# Editing a nanobody against a DinB family protein

Let's begin with a phenylalanine, an aromatic ring on a loop rich in acidic residues. It belongs to our target, a DinB family protein from Alphaproteobacteria, and our binder is a nanobody. Every structure here is a computed model, and every binding outcome is predicted from those models rather than measured.

The target sequence: MKAYMRMMAGYNHWANTRLLEDCTGLSDEEYHRNLAAYYRSIHGTLDHLLLADMIWLVRLYGEGEAFDTFDMTLTEDLASLKAERDILDARLIAYIDQVTEGELLQPIRYRTILNPVVIQQPIGAALVHVFNHQTHHRGQVHAFLTMLGRKPRALDLIHFQRESGLGMAA

The starting nanobody: QVQLVESGGGLVQPGGSLRLSCAASGFTFSDHWMTWVRQAPGKGPEWIAVIFRSGKSYRTDSTKGRFTISRDNAKNTLYLQMTSLKPEDTALYYCAKLIPGSFVIDYRGPGTQVTVSS

This is the structural model for those sequences.
Amino acid sequence: MKAYMRMMAGYNHWANTRLLEDCTGLSDEEYHRNLAAYYRSIHGTLDHLLLADMIWLVRLYGEGEAFDTFDMTLTEDLASLKAERDILDARLIAYIDQVTEGELLQPIRYRTILNPVVIQQPIGAALVHVFNHQTHHRGQVHAFLTMLGRKPRALDLIHFQRESGLGMAA
Amino acid sequence: QVQLVESGGGLVQPGGSLRLSCAASGFTFSDHWMTWVRQAPGKGPEWIAVIFRSGKSYRTDSTKGRFTISRDNAKNTLYLQMTSLKPEDTALYYCAKLIPGSFVIDYRGPGTQVTVSS
């Protein structure tokens, strides 16, 4: 289980790096343009994804006093979003590097300012959701780029596997 | 070593104003999200406002827009401007540094007491 989680964390950072680089050609107007998407724009979709992952990582680490709820826009431009995305991706990789196979079967345990004990689904299942949710929204942004006349790079997991060797036979 | 030192608290009448300051040292202040939290006697802590390294900020609804968080990165100082103070605002107010890229309190100061009483 852990080996596949490492592969997915590496893929996640690889895919985010590629997608955000392919967004650098956008004007500020295009980045924020309301495309009638679920989160309105490329910006709205990427910022939602950032917030969701930060909330999940709080739960996964389970250390310290977390906020109970958080409903806000974290970043206003691509540069600030990329900076926060890089920090978050590095924290996710570091978390998975230290997690054990046994811990992946255990429930999420964390503390908030208002709730001293919160228990949720197994850590491994939550990580599957995190990576699936990332792929879902990256796919939306990839499509938005093509609709705006851009040619974003392919984000297929198999490309990462071949380049990195992760998820390949030993 | 991280240090956070709050000041500006005190006794104030209802409807009054106070400006709290938080002097930060031992870390790169401009790289961190900062927050104000309060704790009334016999109650759990309540976050009031958060400010990102961009200067963008958010505040809890419970203060009804009466409190404003700000930062001066050149002075390594966090501020909380409080207006229209009410007896229910009586609490220990402390600033806190968040874990990078997280909504988790990393370090908190000892706090400054605000007492709103007629």

Numbering runs sequentially along each chain, without an antibody scheme. Our phenylalanine is target Phe67, and around it sit binder Thr35, Trp47, Leu98 and Phe103. The binder's CDR3 pairs backbone to backbone with that loop, while CDR2 meets it farther along, around target Met72 and Leu74. Nearby target helices supply Met54, Val58, Glu84 and Arg91. The starting design is our first running best.

1. Scoring of W33H against the target places it below the running best in predicted binding. In CDR1, binder Trp33 rests against target Met54 and Glu84. With the smaller histidine, no reliable pose emerges, so we cannot say which contacts change. Tryptophan stays.

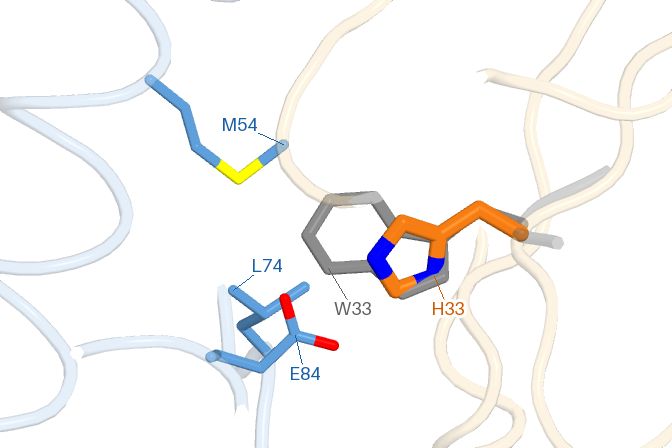
W33H is shown with target Met54, Leu74 and Glu84, with the old side chain gray, the new one orange and target residues blue. Throughout, dashed lines are the polar contacts of just the one model drawn; the text counts only contacts that most of the models share.

2. The binder is changed by F103E, and what follows for predicted binding is impairment. Phe103, in CDR3, lies among target Leu51, Met54, Phe67, Phe70 and Leu74. The glutamate mutant cannot be placed with confidence, plausibly because burying a charge in so oily a patch is costly.

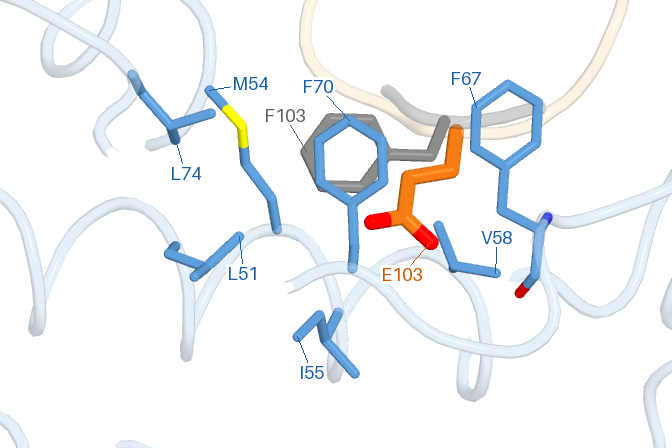
F103E is laid onto the earlier pose, among target Leu51, Met54, Phe67, Phe70 and Leu74.

3. Benchmarked against the running best, the mutant combining V50A, K56S and F103L ranks higher for predicted binding. In CDR2, position 50 switches from target Met72 to Phe67, and position 56 trades a salt bridge with target Glu76 for a hydrogen bond to the Leu74 backbone. Binder Leu103 meets target Met54, Phe67 and Met72 and keeps its backbone bond to Phe67. Elsewhere, binder Ser102 gains a hydrogen bond to target Glu63, while binder Tyr58 leaves target Thr73. We cannot credit any one edit, and all three go forward.

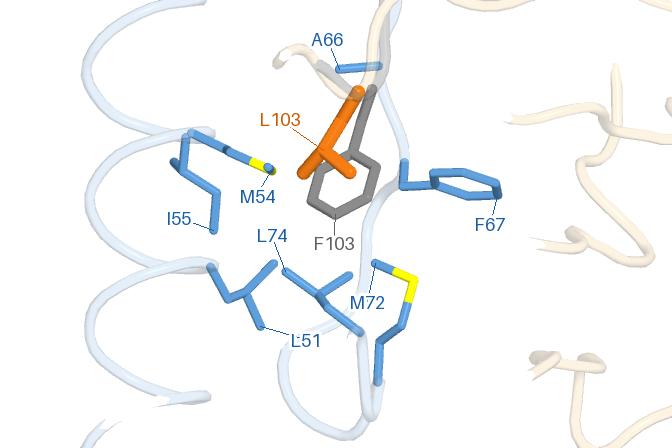
F103L is shown with target Leu51, Met54, Phe67, Met72 and Leu74.

4. Predicted affinity following S56L, with the running best as reference, is maintained. Leucine cannot make serine's hydrogen bond to target Leu74, but it lies along target Thr73, Thr75 and Glu76. Perhaps the added packing offsets the loss. We keep serine.

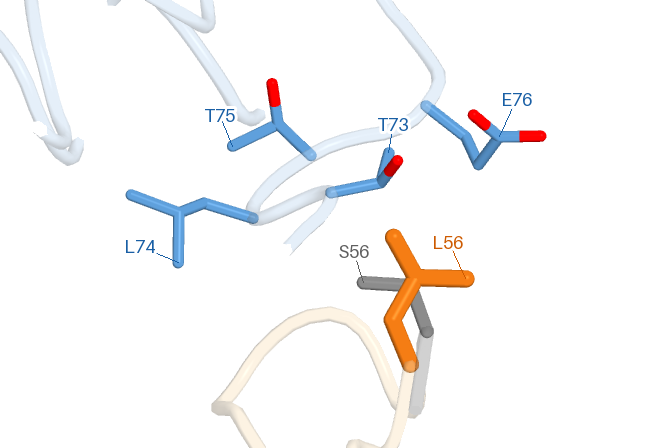
S56L is shown beside target Thr73, Leu74, Thr75 and Glu76.

5. Under S102F, predicted affinity goes down. Ser102, in CDR3, hydrogen-bonds to target Glu63, which a phenyl ring cannot do. That is a likely cost, though the mutant gives us no dependable pose to check.

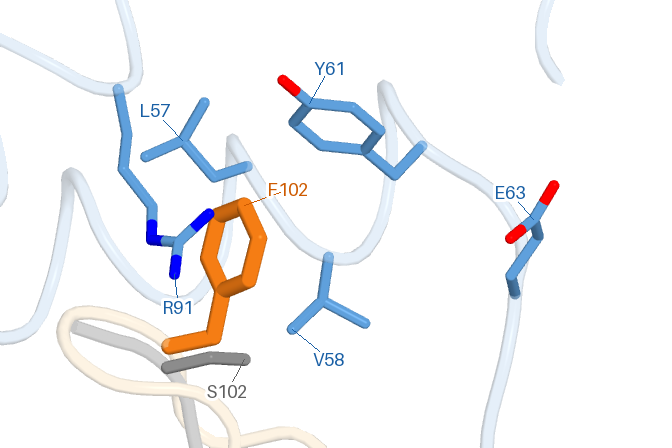
S102F is shown near target Val58, Tyr61, Glu63 and Arg91.

6. Scoring of V104A places it far above the running best in predicted binding. This CDR3 valine touches target Val58, Glu63, Gly64 and Ala66, whereas alanine keeps only Glu63. But look elsewhere: binder Trp47 now reaches target Glu65, binder Tyr58 reaches Phe67, and binder Ile99 reaches Glu63. The smaller side chain may let the whole face settle against the loop. We carry it forward.

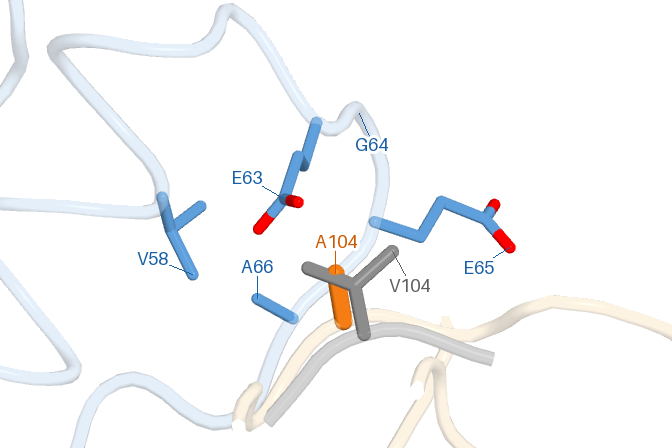
V104A is shown with target Val58 and Glu63 through Ala66.

7. The binder is changed by Y58N, and the predicted result is weaker binding. The CDR2 tyrosine spreads across target Phe67, Thr69, Asp71 and Met72. Asparagine reaches Met72 and Thr73, bonding to the latter's backbone, while binder Ser56 loses its bond to target Leu74. The new hydrogen bond apparently cannot replace a broad ring.

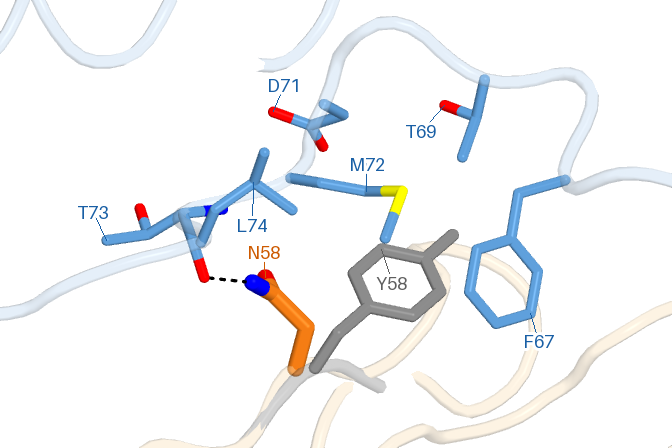
Y58N is shown with target Phe67, Thr69, Asp71, Met72 and Thr73.

8. Against the running best, the F52Y mutant ranks lower for predicted binding. This CDR2 ring keeps its contact with target Leu74 and adds Met72. Yet binder Thr35 comes off target Phe67, and binder Trp47 comes off Glu65 and Ala66. Making room for the hydroxyl may shift the binder.

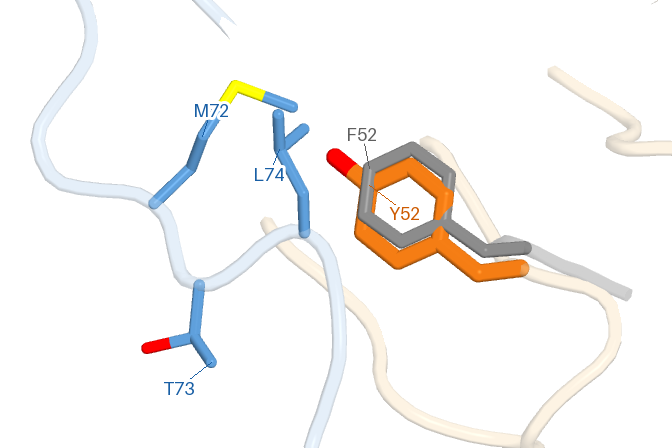
F52Y is shown beside target Met72, Thr73 and Leu74.

9. Predicted affinity following S102N decreases sharply. Serine's hydrogen bond to target Glu63 is again at stake, and again no trustworthy pose emerges. Since asparagine can also donate hydrogen bonds, polarity alone seems insufficient. Both replacements may simply be too large.

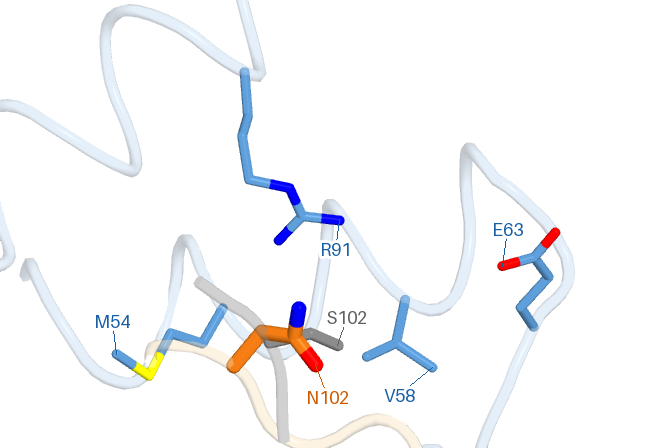
S102N is shown with target Met54, Val58, Glu63 and Arg91.

10. Under H32N, S56P and Y58D together, predicted affinity goes down. Position 32, in CDR1, has no lasting target contact before or after. Binder Pro56 gives up target Leu74 and Glu76, and binder Asp58 only grazes Glu76, losing the tyrosine's packing. The backbone bond between binder Leu103 and target Phe67 also goes. An added acid may suit this acidic loop poorly, but we cannot divide the blame.

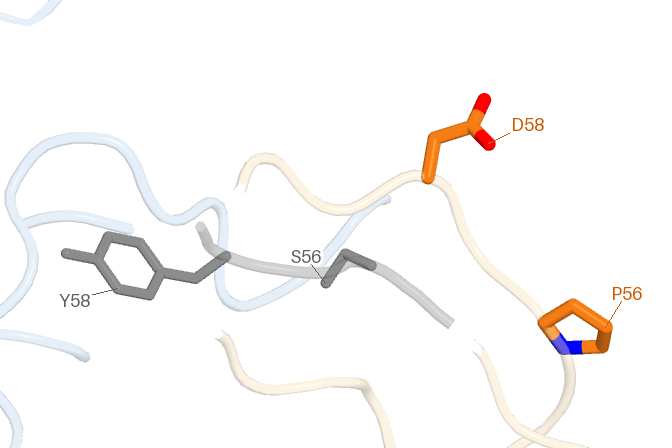
Y58D and S56P are shown with the old binder laid onto the new pose and no target residue near enough to draw.

11. Scoring of L103F puts it far below the running best in predicted binding. The restored ring reaches target Leu51 and Val58 but loses Met72 and the backbone bond to Phe67. Binder Thr35, Trp47 and Ser56 lose contacts too. Here position 103 is isolated, and in this background leucine seems to fit where the larger ring disturbs the backbone pairing.

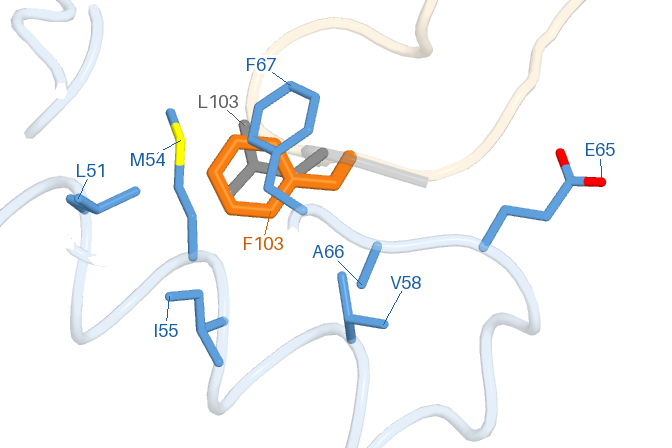
L103F is shown among target Leu51, Met54, Val58 and Phe67.

12. The binder is changed by P100T, and predicted binding is enhanced. The CDR3 proline only brushes target Arg91, and threonine brushes both Ile87 and Arg91. Such faint contacts do not explain the gain, though a freer backbone might. Thr100 joins the running best.

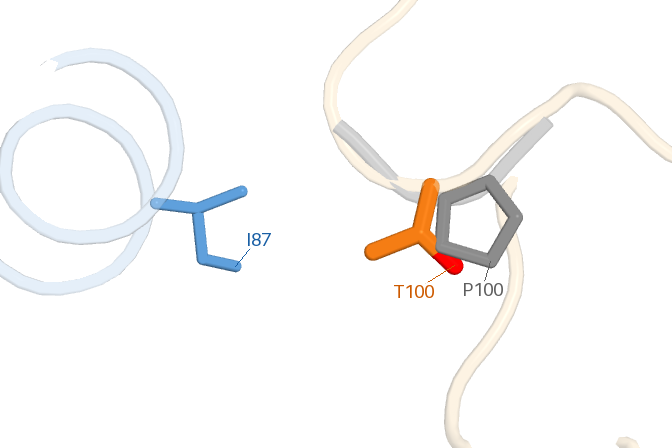
P100T is shown next to target Ile87.

13. Benchmarked against the running best, the A50T mutant ranks about equally for predicted binding. Either residue touches target Phe67. Binder Tyr58 gains a hydrogen bond to target Asp71 while binder Thr35 leaves Phe67, possibly an even trade. Alanine stays.

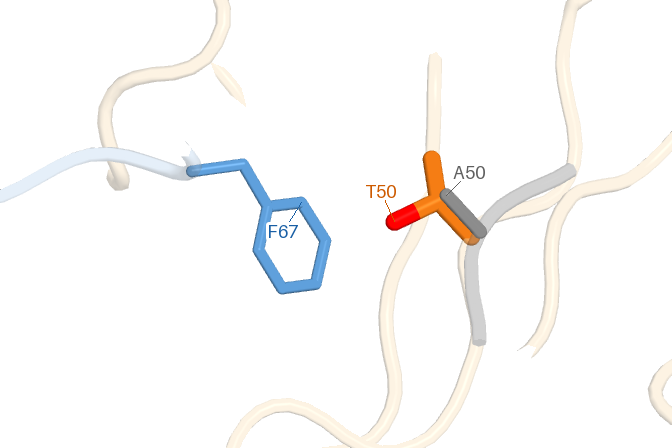
A50T is shown next to target Phe67.

14. Predicted affinity following S54R decreases. The CDR2 serine hardly reaches target Ser80, whereas arginine lies against it and forms a hydrogen bond. Binder Arg108 also gains a salt bridge to target Glu65, but binder Leu103 loses target Met72. These contacts leave the decline largely unexplained.

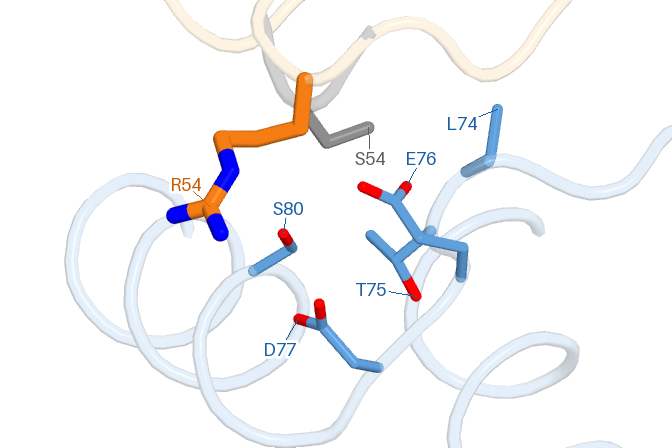
S54R is shown with target Leu74 through Asp77, and Ser80.

15. Under S54G, predicted affinity holds steady. Glycine, like serine, just skims target Ser80, and binder Thr100 settles against target Ile87. The serine side chain seems to contribute little in this pose, and the running best is unchanged.

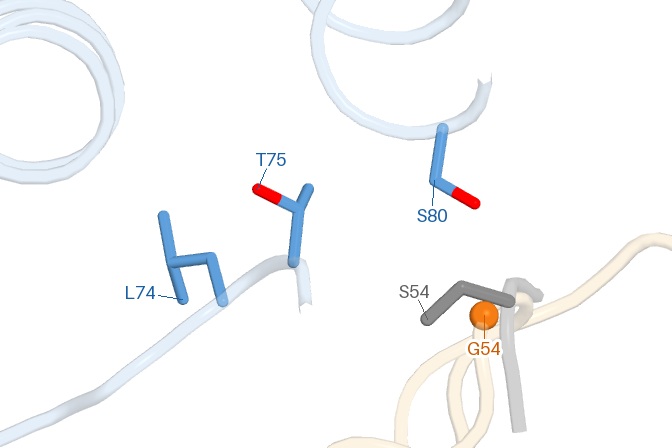
S54G is shown near target Leu74, Thr75 and Ser80.

16. Scoring of W33H on the present design places it above the running best in predicted binding. Tryptophan contacts target Met54, Leu74 and Glu84, with a hydrogen bond to Glu84, while histidine only grazes Met54 and Glu84. However, binder Ser54 now bonds to the target Leu74 backbone and touches Thr75, and binder Thr100 meets target Ile87. A smaller ring may let these loops move in. The same edit ranks lower on the starting design, so its value appears to depend on the intervening edits. His33 goes forward.

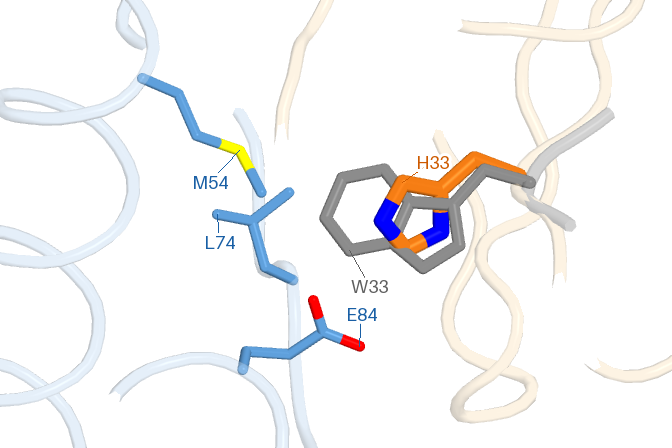
W33H is shown with target Met54, Leu74 and Glu84.

17. The binder is changed by G101K, and predicted binding is severely impaired. Gly101, in CDR3, hydrogen-bonds through its backbone to target Arg91. The mutant has no convincing pose. Lysine might crowd the site, repel the arginine or distort a turn that needs glycine.

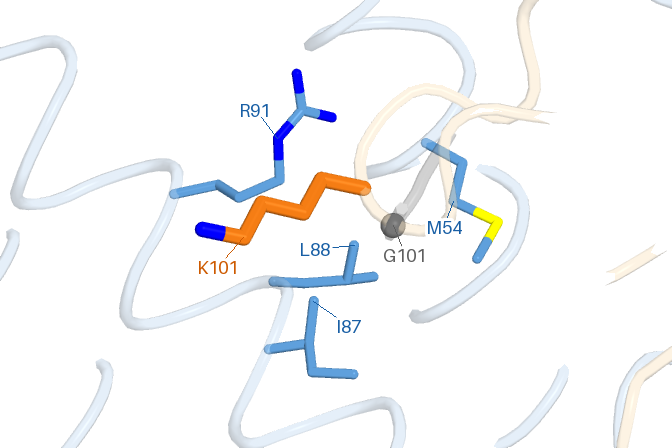
G101K is laid onto the earlier pose, near target Met54, Ile87, Leu88 and Arg91.

18. Compared with the running best, the F52Y mutant ranks far lower for predicted binding. Binder Phe52 now covers target Met72, Thr73 and Leu74, and tyrosine loses Thr73. Binder Thr35 and Trp47 again lose target Phe67 and Glu65, respectively, and binder Ser54 leaves Thr75. In both backgrounds, then, the hydroxyl seems to unsettle packing well beyond its own position.

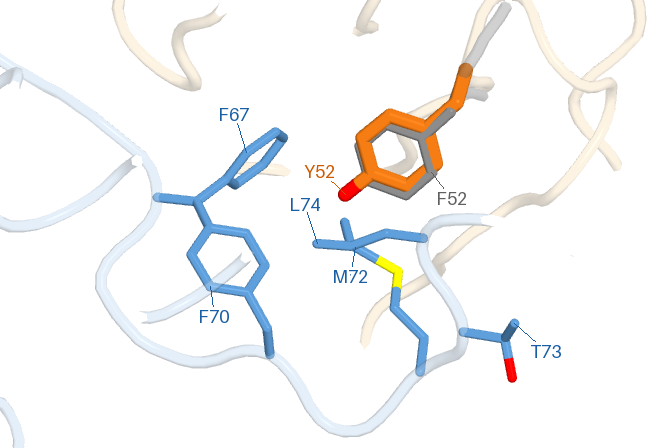
F52Y is shown with target Phe67, Phe70, Met72, Thr73 and Leu74.

That brings us to the best design overall, carrying W33H, V50A, K56S, P100T, F103L and V104A. It ranks far above the start in predicted binding, and its interface is modelled with confidence.

The final sequence: QVQLVESGGGLVQPGGSLRLSCAASGFTFSDHHMTWVRQAPGKGPEWIAAIFRSGSSYRTDSTKGRFTISRDNAKNTLYLQMTSLKPEDTALYYCAKLITGSLAIDYRGPGTQVTVSS

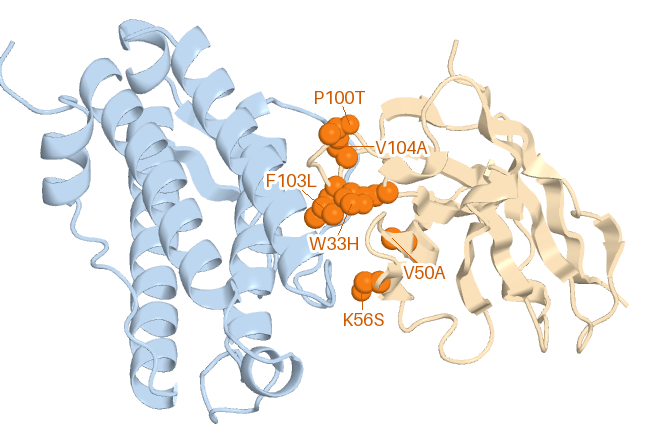
The final complex is shown with the target pale blue, the binder pale orange and the side chains that differ from the start as orange spheres.

So what does this target want? The predictions favor a binder that follows its loop closely. Binder Leu103 and Ile105 pair with the backbone of target Phe67 and Glu65, while binder Thr35, Trp47, Ala50 and Tyr58 gather around Phe67. In CDR2, they favor a broad aromatic ring at 58 and a ring without a hydroxyl at 52. Binder Arg53 keeps its salt bridge to target Glu84, though no mutant tests it.

In CDR3, they favor compact side chains: threonine over proline at 100, glycine at 101 beside target Arg91, serine at 102 for target Glu63, leucine at 103 against target Met54 and Met72, and alanine at 104. Histidine is preferred at binder position 33 in the later background, and positions 50, 54 and 56 tolerate some variation.

They disfavor glutamate at binder position 103, phenylalanine there once its neighbors are trimmed, larger residues at 101 and 102, arginine at 54 and short polar residues at 58. Above all, judge an edit across the whole interface, because a side chain that touches less can leave a binder that is predicted to bind better.